# Side-chain requirements of a nanobody against a DUF4248 protein

The site on the DUF4248 domain-containing protein from Larkinella terrae posed a mixed chemical problem. Its helices and loops placed aromatic and aliphatic side chains among charged groups and backbone carbonyls, so a binder had to cover nonpolar surface without stranding polar atoms. All structures and binding outcomes described here were computed, and none was measured experimentally.

Target sequence: MVTTMKKQGPGFRKKVNLFEYDPNRIAFETAYKSFGRSHRQIARQEFCKIHGIQEHTFRAKLCGVQKTYEREAQWMQLFDPYTQAMA

Starting nanobody: QVQLQESGGGLVQAGESLRLSCAASGGTLSDYSMGWFRQAPGKEREFVASIFESGFTRYAMDFVKGRFTISRDNSKNTLYLQMNSLKPEDTAVYYCAAEGSSRPGDSGGFEIYWGQGTQVTVSS

In silico complex, binder last:
Amino acid sequence: MVTTMKKQGPGFRKKVNLFEYDPNRIAFETAYKSFGRSHRQIARQEFCKIHGIQEHTFRAKLCGVQKTYEREAQWMQLFDPYTQAMA
Amino acid sequence: QVQLQESGGGLVQAGESLRLSCAASGGTLSDYSMGWFRQAPGKEREFVASIFESGFTRYAMDFVKGRFTISRDNSKNTLYLQMNSLKPEDTAVYYCAAEGSSRPGDSGGFEIYWGQGTQVTVSS
């Protein structure tokens, strides 16, 4: 709610994704999107479970609104969503 | 806990090949998703390749694809990285990594197990 704010002239900033170009975010997103659609869902659910976060936080990391840490990117680069046949 | 030890690094000239090995002990390598990372001086550790239990492989960006091949020999409990047509920009410490959160009945926690690293130096 921004009842007193006005759009400023040239240079007014839209919402900024602070970590959009962060190498860890890019590595995280690249690894995640290398999976097929159903396997992305598995990877997302497991990531959220292990790190104790909600899916909206996961999406915020993916787009760079929240920071993705090096270990999180490494985890996604290593995670195998295709091992369900072992169960 | 699984323990990882890399070997096979060294000094080579551009265009030559090396094969890195990562021997696993204290655990069965096939129970883990395995990968290679590298870290050049002054840079962050970067992903190179991974191999899944199924044998499916992933490689970082197309610039290493076609030159590097990740493989595994379960009978020797050993992971390999074959590096061909080496370039000076491949100079780095190479690390073996294992991640087990995908295993049935083992949530693995949040840990990635790392080897000590092996130095690869490629001179022009």

Numbering runs sequentially along each chain rather than following an antibody scheme. Every mutation was made in the nanobody, on the best design so far, termed the baseline.

## Trial 1: F52D/R58Y

F52D/R58Y, both in CDR2, ranked far worse and gave no reliable model of the complex. F52 had rested against target F35 and the F79–Y82 loop. R58 had hydrogen-bonded to target S34 and the backbone of A31, M76 and Q77. Aspartate brought charge to a largely nonpolar patch, and tyrosine could hardly replace so many bonds, but the two effects were not separable.

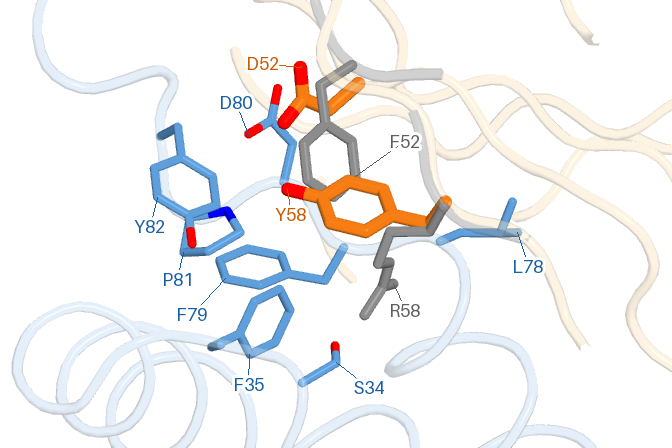
F52D/R58Y laid onto the baseline pose near target S34, F35 and L78–Y82, with old side chains gray, new ones orange and target residues blue. Throughout, dashed lines are the polar contacts of just the one model drawn; some don't hold up in repeat predictions, and the text doesn't count them.

## Trial 2: R58I/F110M

R58I/F110M was predicted to impair binding severely, leaving the pose uncertain. Isoleucine has no side-chain donors to continue the hydrogen bonds of R58. In CDR3, methionine replaced the ring that had touched target I50. Either change could have contributed.

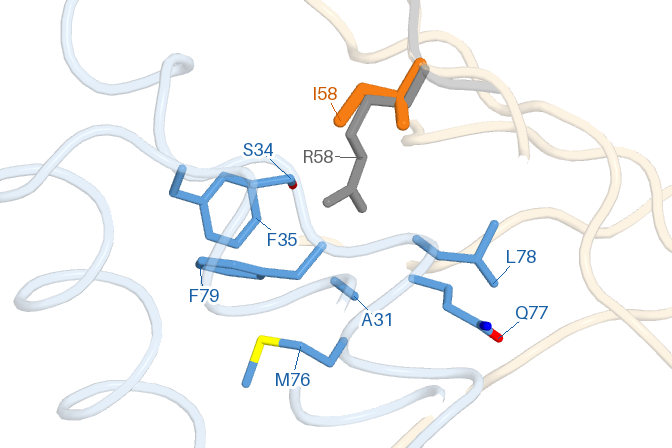
R58I laid onto the baseline pose near target A31, S34, F35 and M76–F79.

## Trial 3: R58Y/F110Y

R58Y/F110Y also ranked far worse, without a dependable pose. F110Y added only a hydroxyl, whereas R58Y removed a guanidinium group that bridged separate target segments. Loss of R58, common to the trials thus far, was the likelier cause.

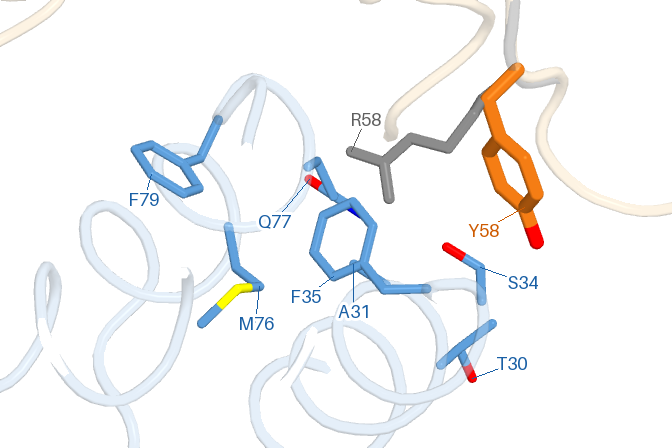
R58Y laid onto the baseline pose near target A31, S34, F35, M76 and Q77.

## Trial 4: F110Y/E111A

F110Y/E111A, in CDR3, ranked better and became the baseline. Y110 kept the contact with target I50, added W75 and F79, and hydrogen-bonded to E46. Position 111 only grazed target R71 before and after. Binder E99 gained a bond to the target F79 backbone, while binder S50 lost one to the Q77 backbone. Tyrosine plausibly suited this partly polar surface, although its contribution was not isolated. Its presence here further implicated R58Y in trial 3.

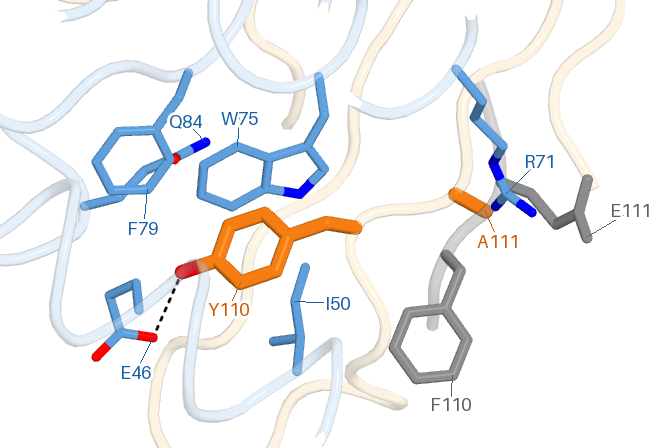
F110Y/E111A, with the old binder laid onto the new pose, near target E46, I50, R71, W75 and F79.

## Trial 5: R103E

R103E was predicted to be highly damaging, and no trustworthy pose emerged. This CDR3 arginine had only brushed target T83, so direct contacts did not explain the result. The charge reversal may have disturbed the loop or its electrostatic fit to the target.

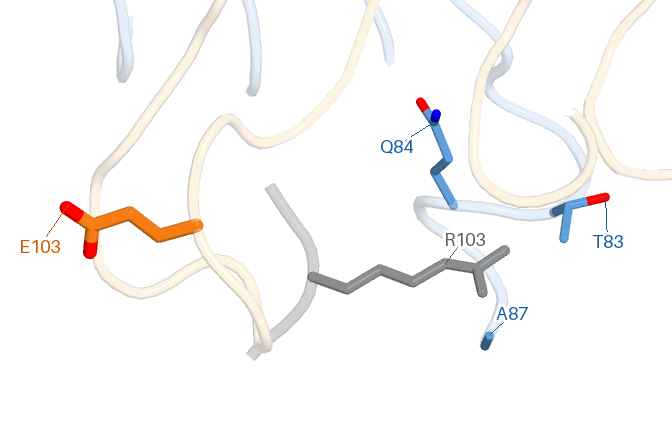
R103E laid onto the baseline pose near target T83, Q84 and A87.

## Trial 6: E99L

E99L was predicted to improve binding and was carried forward. The CDR3 glutamate had lain against target W75 and L78, with a hydrogen bond to the F79 backbone. Leucine gave up that bond and packed against all three residues. A nonpolar side chain of this reach probably fitted the cluster while avoiding the cost of burying a carboxylate.

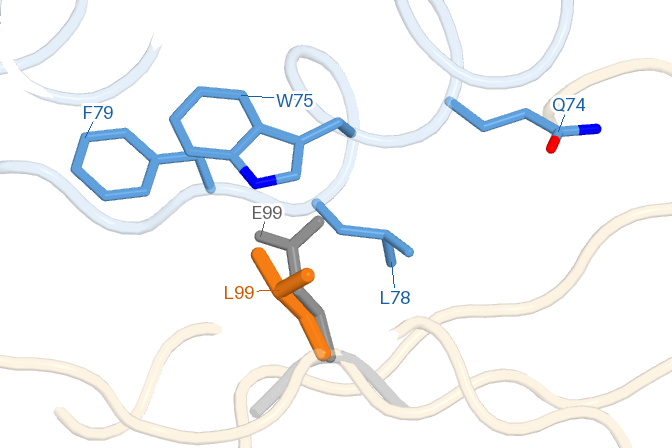
E99L beside target Q74, W75, L78 and F79.

## Trial 7: E53L/Y110F

E53L/Y110F ranked level with the baseline and was not kept. In CDR2, leucine removed a negative charge near target D80, preserved the backbone hydrogen bond to it and touched T83. F110 retained target I50 but exchanged W75 and F79 for H51. The two mutations may have offset each other, or both may have mattered little.

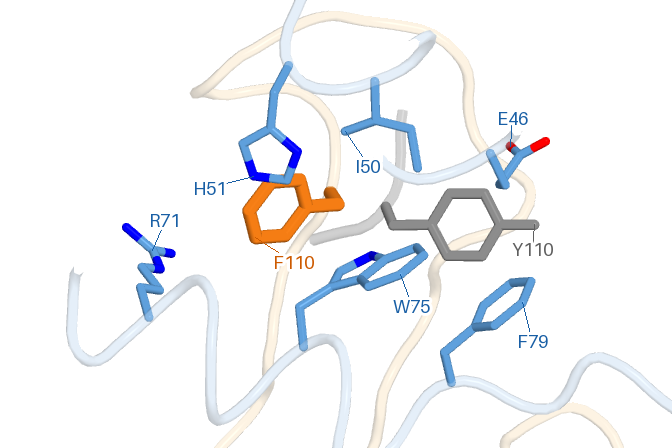
Y110F near target E46, I50, H51, R71, W75 and F79.

## Trial 8: I112Y

I112Y, in CDR3, ranked worse. Isoleucine had packed against target Q74 and L78. Tyrosine kept L78, lost Q74, reached R71 and W75, and hydrogen-bonded to the R71 backbone. An unfavorable pairing of binder E44 with target E70 also disappeared. These apparent gains did not account for the decline, though the larger ring may have fitted the helix less well.

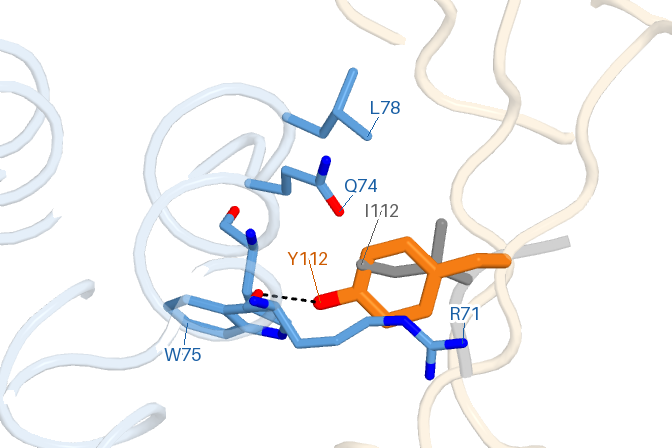
I112Y beside target R71, Q74, W75 and L78.

## Trial 9: G105A

G105A was predicted to be tolerated, and the baseline stood. Neither residue made a persistent target contact, so this part of CDR3 apparently had room for a methyl group but no use for it.

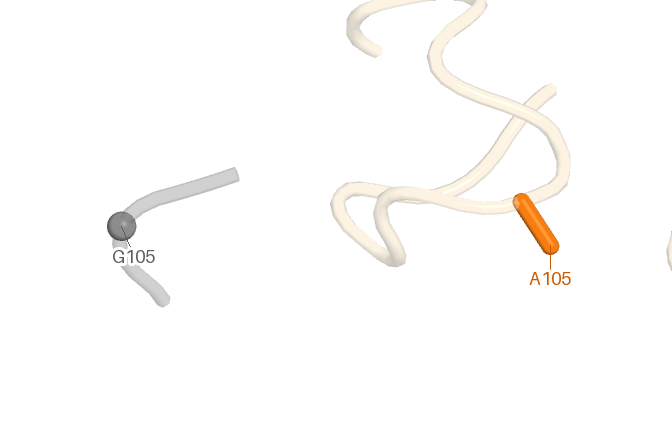
G105A, with the old binder laid onto the new pose and no target residue close enough to draw.

## Trial 10: G35I

With G35I, the design ranked far worse and could not be placed reliably. This CDR1 glycine had made only marginal contact with target L78. Its lack of a side chain probably left space for L78, which a branched residue would crowd.

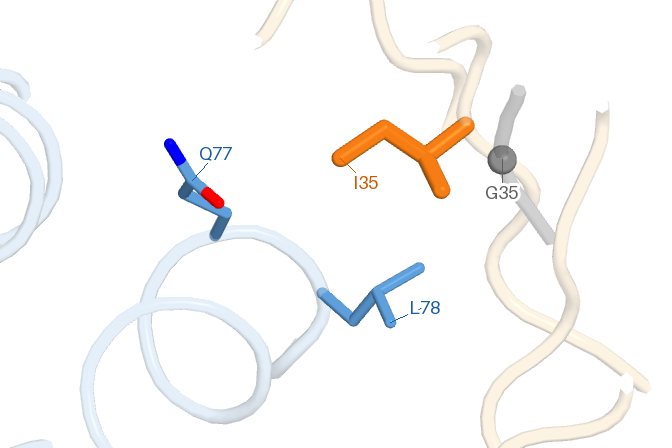
G35I beside target Q77 and L78.

## Trial 11: G35F/L99M

G35F/L99M was predicted to impair binding sharply, again with an unresolved pose. Methionine replaced the leucine that lay against target W75, L78 and F79, while phenylalanine added bulk near L78. Given trial 10, crowding at binder position 35 was a sufficient explanation, and L99M could not be judged separately.

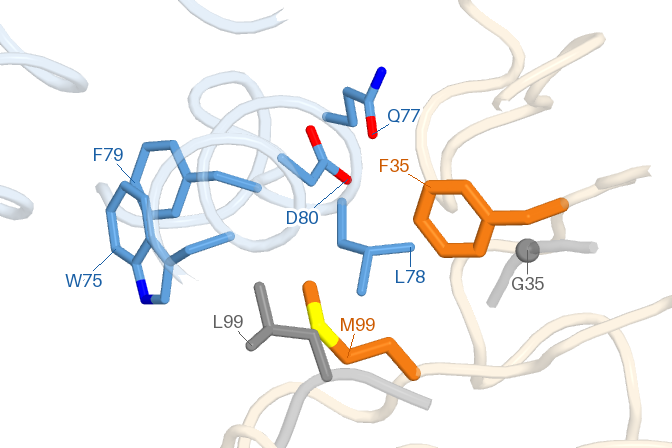
G35F/L99M near target W75 and Q77–D80.

## Trial 12: E53R/P104Y

E53R/P104Y was predicted to be advantageous and became the baseline. R53 kept the backbone bond to target D80, removed the like-charge pairing and packed against T83. In CDR3, Y104 just reached target T83, where proline had made no stable contact. Binder S102 gained a hydrogen bond to target Q84, and the backbones of binder G109 and Y110 bonded to target W75 and R71, respectively. Better charge complementarity and a loop freed from proline were both plausible causes, but neither was isolated.

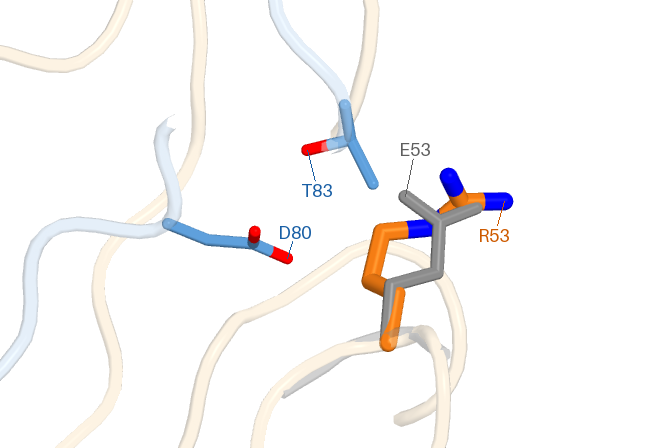
E53R beside target D80 and T83.

## Trial 13: L99V

L99V ranked far worse. Of the target residues W75, L78 and F79 that leucine had contacted, valine retained only L78. Binder F52 also lost target F79 and binder Y110 lost its packing on R71, despite a new bond from binder S102 to target E46. Valine was probably too short for the cluster, indicating that hydrophobicity alone was insufficient.

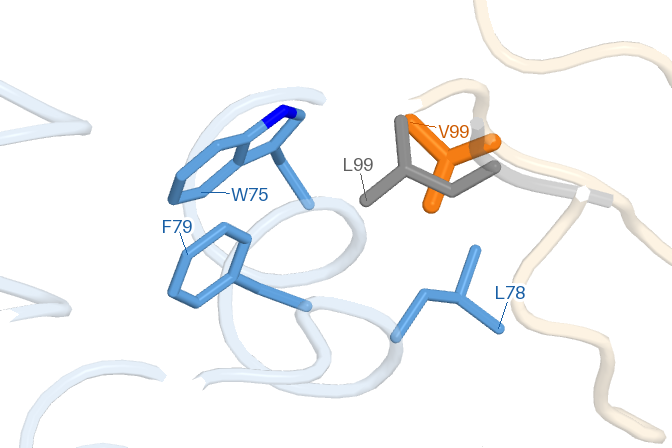
L99V beside target W75, L78 and F79.

## Trial 14: R103K

R103K left the ranking essentially unchanged and was not adopted. Both side chains packed against target A85. Together with trial 5, this suggested that the position accepted either long cation but not a negative charge.

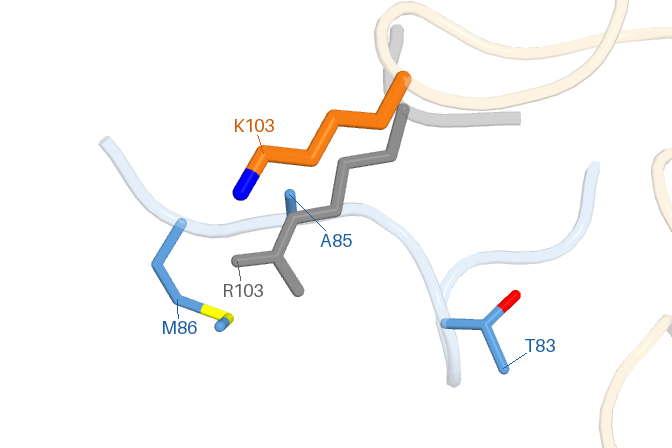
R103K near target T83, A85 and M86.

## Trial 15: L29I/D106S

L29I/D106S, in CDR1 and CDR3, was predicted to be neutral, so the baseline remained. Neither position engaged the target consistently. Binder R103 gained contacts with target F79, T83 and M86, while binder S102, Y110 and I112 lost interactions with target Q84, R71 and W75, respectively. CDR3 seemed to trade contacts without net benefit.

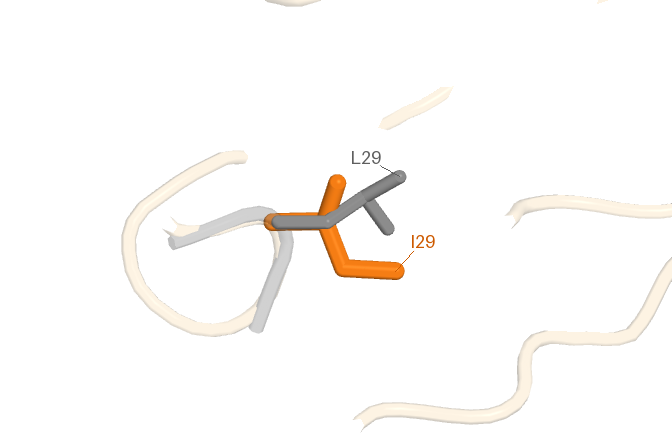
L29I, with no target residue close enough to draw.

## Trial 16: G109N/Y110N

G109N/Y110N ranked about the same and was not retained. N109 lost the backbone bond to target W75, and N110 kept target I50 but lost R71. Binder F52, S102 and I112 also shed contacts, whereas binder R103 reached target F79 and M86, and binder Y104 bonded to the target D80 backbone. These gains may have compensated, and a ring at position 110 appeared dispensable in this setting.

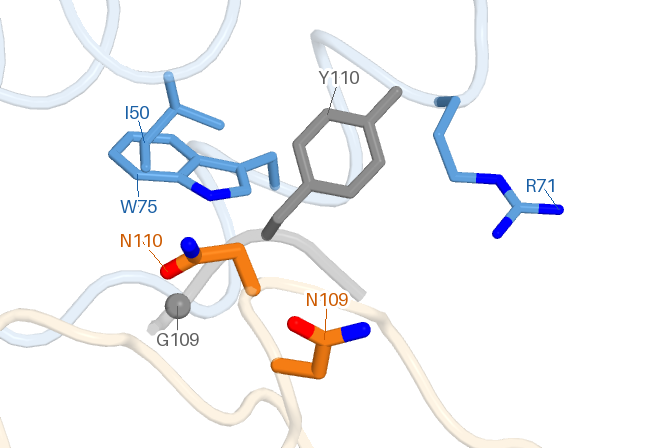
G109N/Y110N near target I50, R71 and W75.

## Trial 17: S33I

S33I, in CDR1, was predicted to be strongly damaging. Serine had hydrogen-bonded to the target L78 backbone, whereas isoleucine only packed against L78 and D80. Binder S50 and R53 lost their bonds to target Q77 and D80, and binder F52 lost target F35, although binder Y110 gained contacts with target H51 and W75. The bulkier, nonpolar residue probably left a backbone group unpaired and displaced neighboring CDR2.

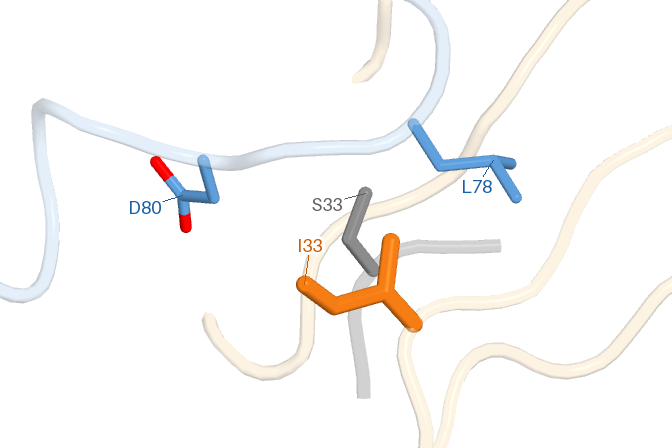
S33I beside target L78 and D80.

## Final design and requirements of the site

The best design, from trial 12, carried E53R/E99L/P104Y/F110Y/E111A. It ranked far better than the start, and its interface was predicted with confidence.

Final nanobody: QVQLQESGGGLVQAGESLRLSCAASGGTLSDYSMGWFRQAPGKEREFVASIFRSGFTRYAMDFVKGRFTISRDNSKNTLYLQMNSLKPEDTAVYYCAALGSSRYGDSGGYAIYWGQGTQVTVSS

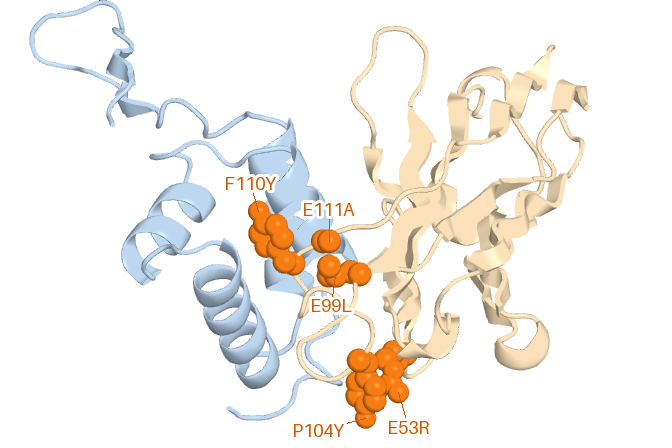
The final complex, with the target pale blue, the binder pale orange and side chains that differ from the start as orange spheres.

The predictions favored close nonpolar packing around target W75, L78 and F79. Leucine at binder position 99 served better than glutamate or valine, isoleucine at 112 better than tyrosine, and glycine at 35 apparently left necessary space. Binder F37, F47, A97 and W114 covered target Q74, Q77 and L78, and binder F52 covered target F35 and the F79–Y82 loop, though none was tested alone.

They also favored hydrogen bonds to the target backbone, notably from a small polar residue at binder position 33 and arginine at 58. Arginine or lysine suited position 103, while R53 and Y110 entered only through paired mutations. Binder positions 29, 105, 106, 109 and 110 tolerated some change. The changes to avoid were bulk at 33, 35 or 112, a shorter side chain at 99, negative charge at 99 or 103, and replacement of R58.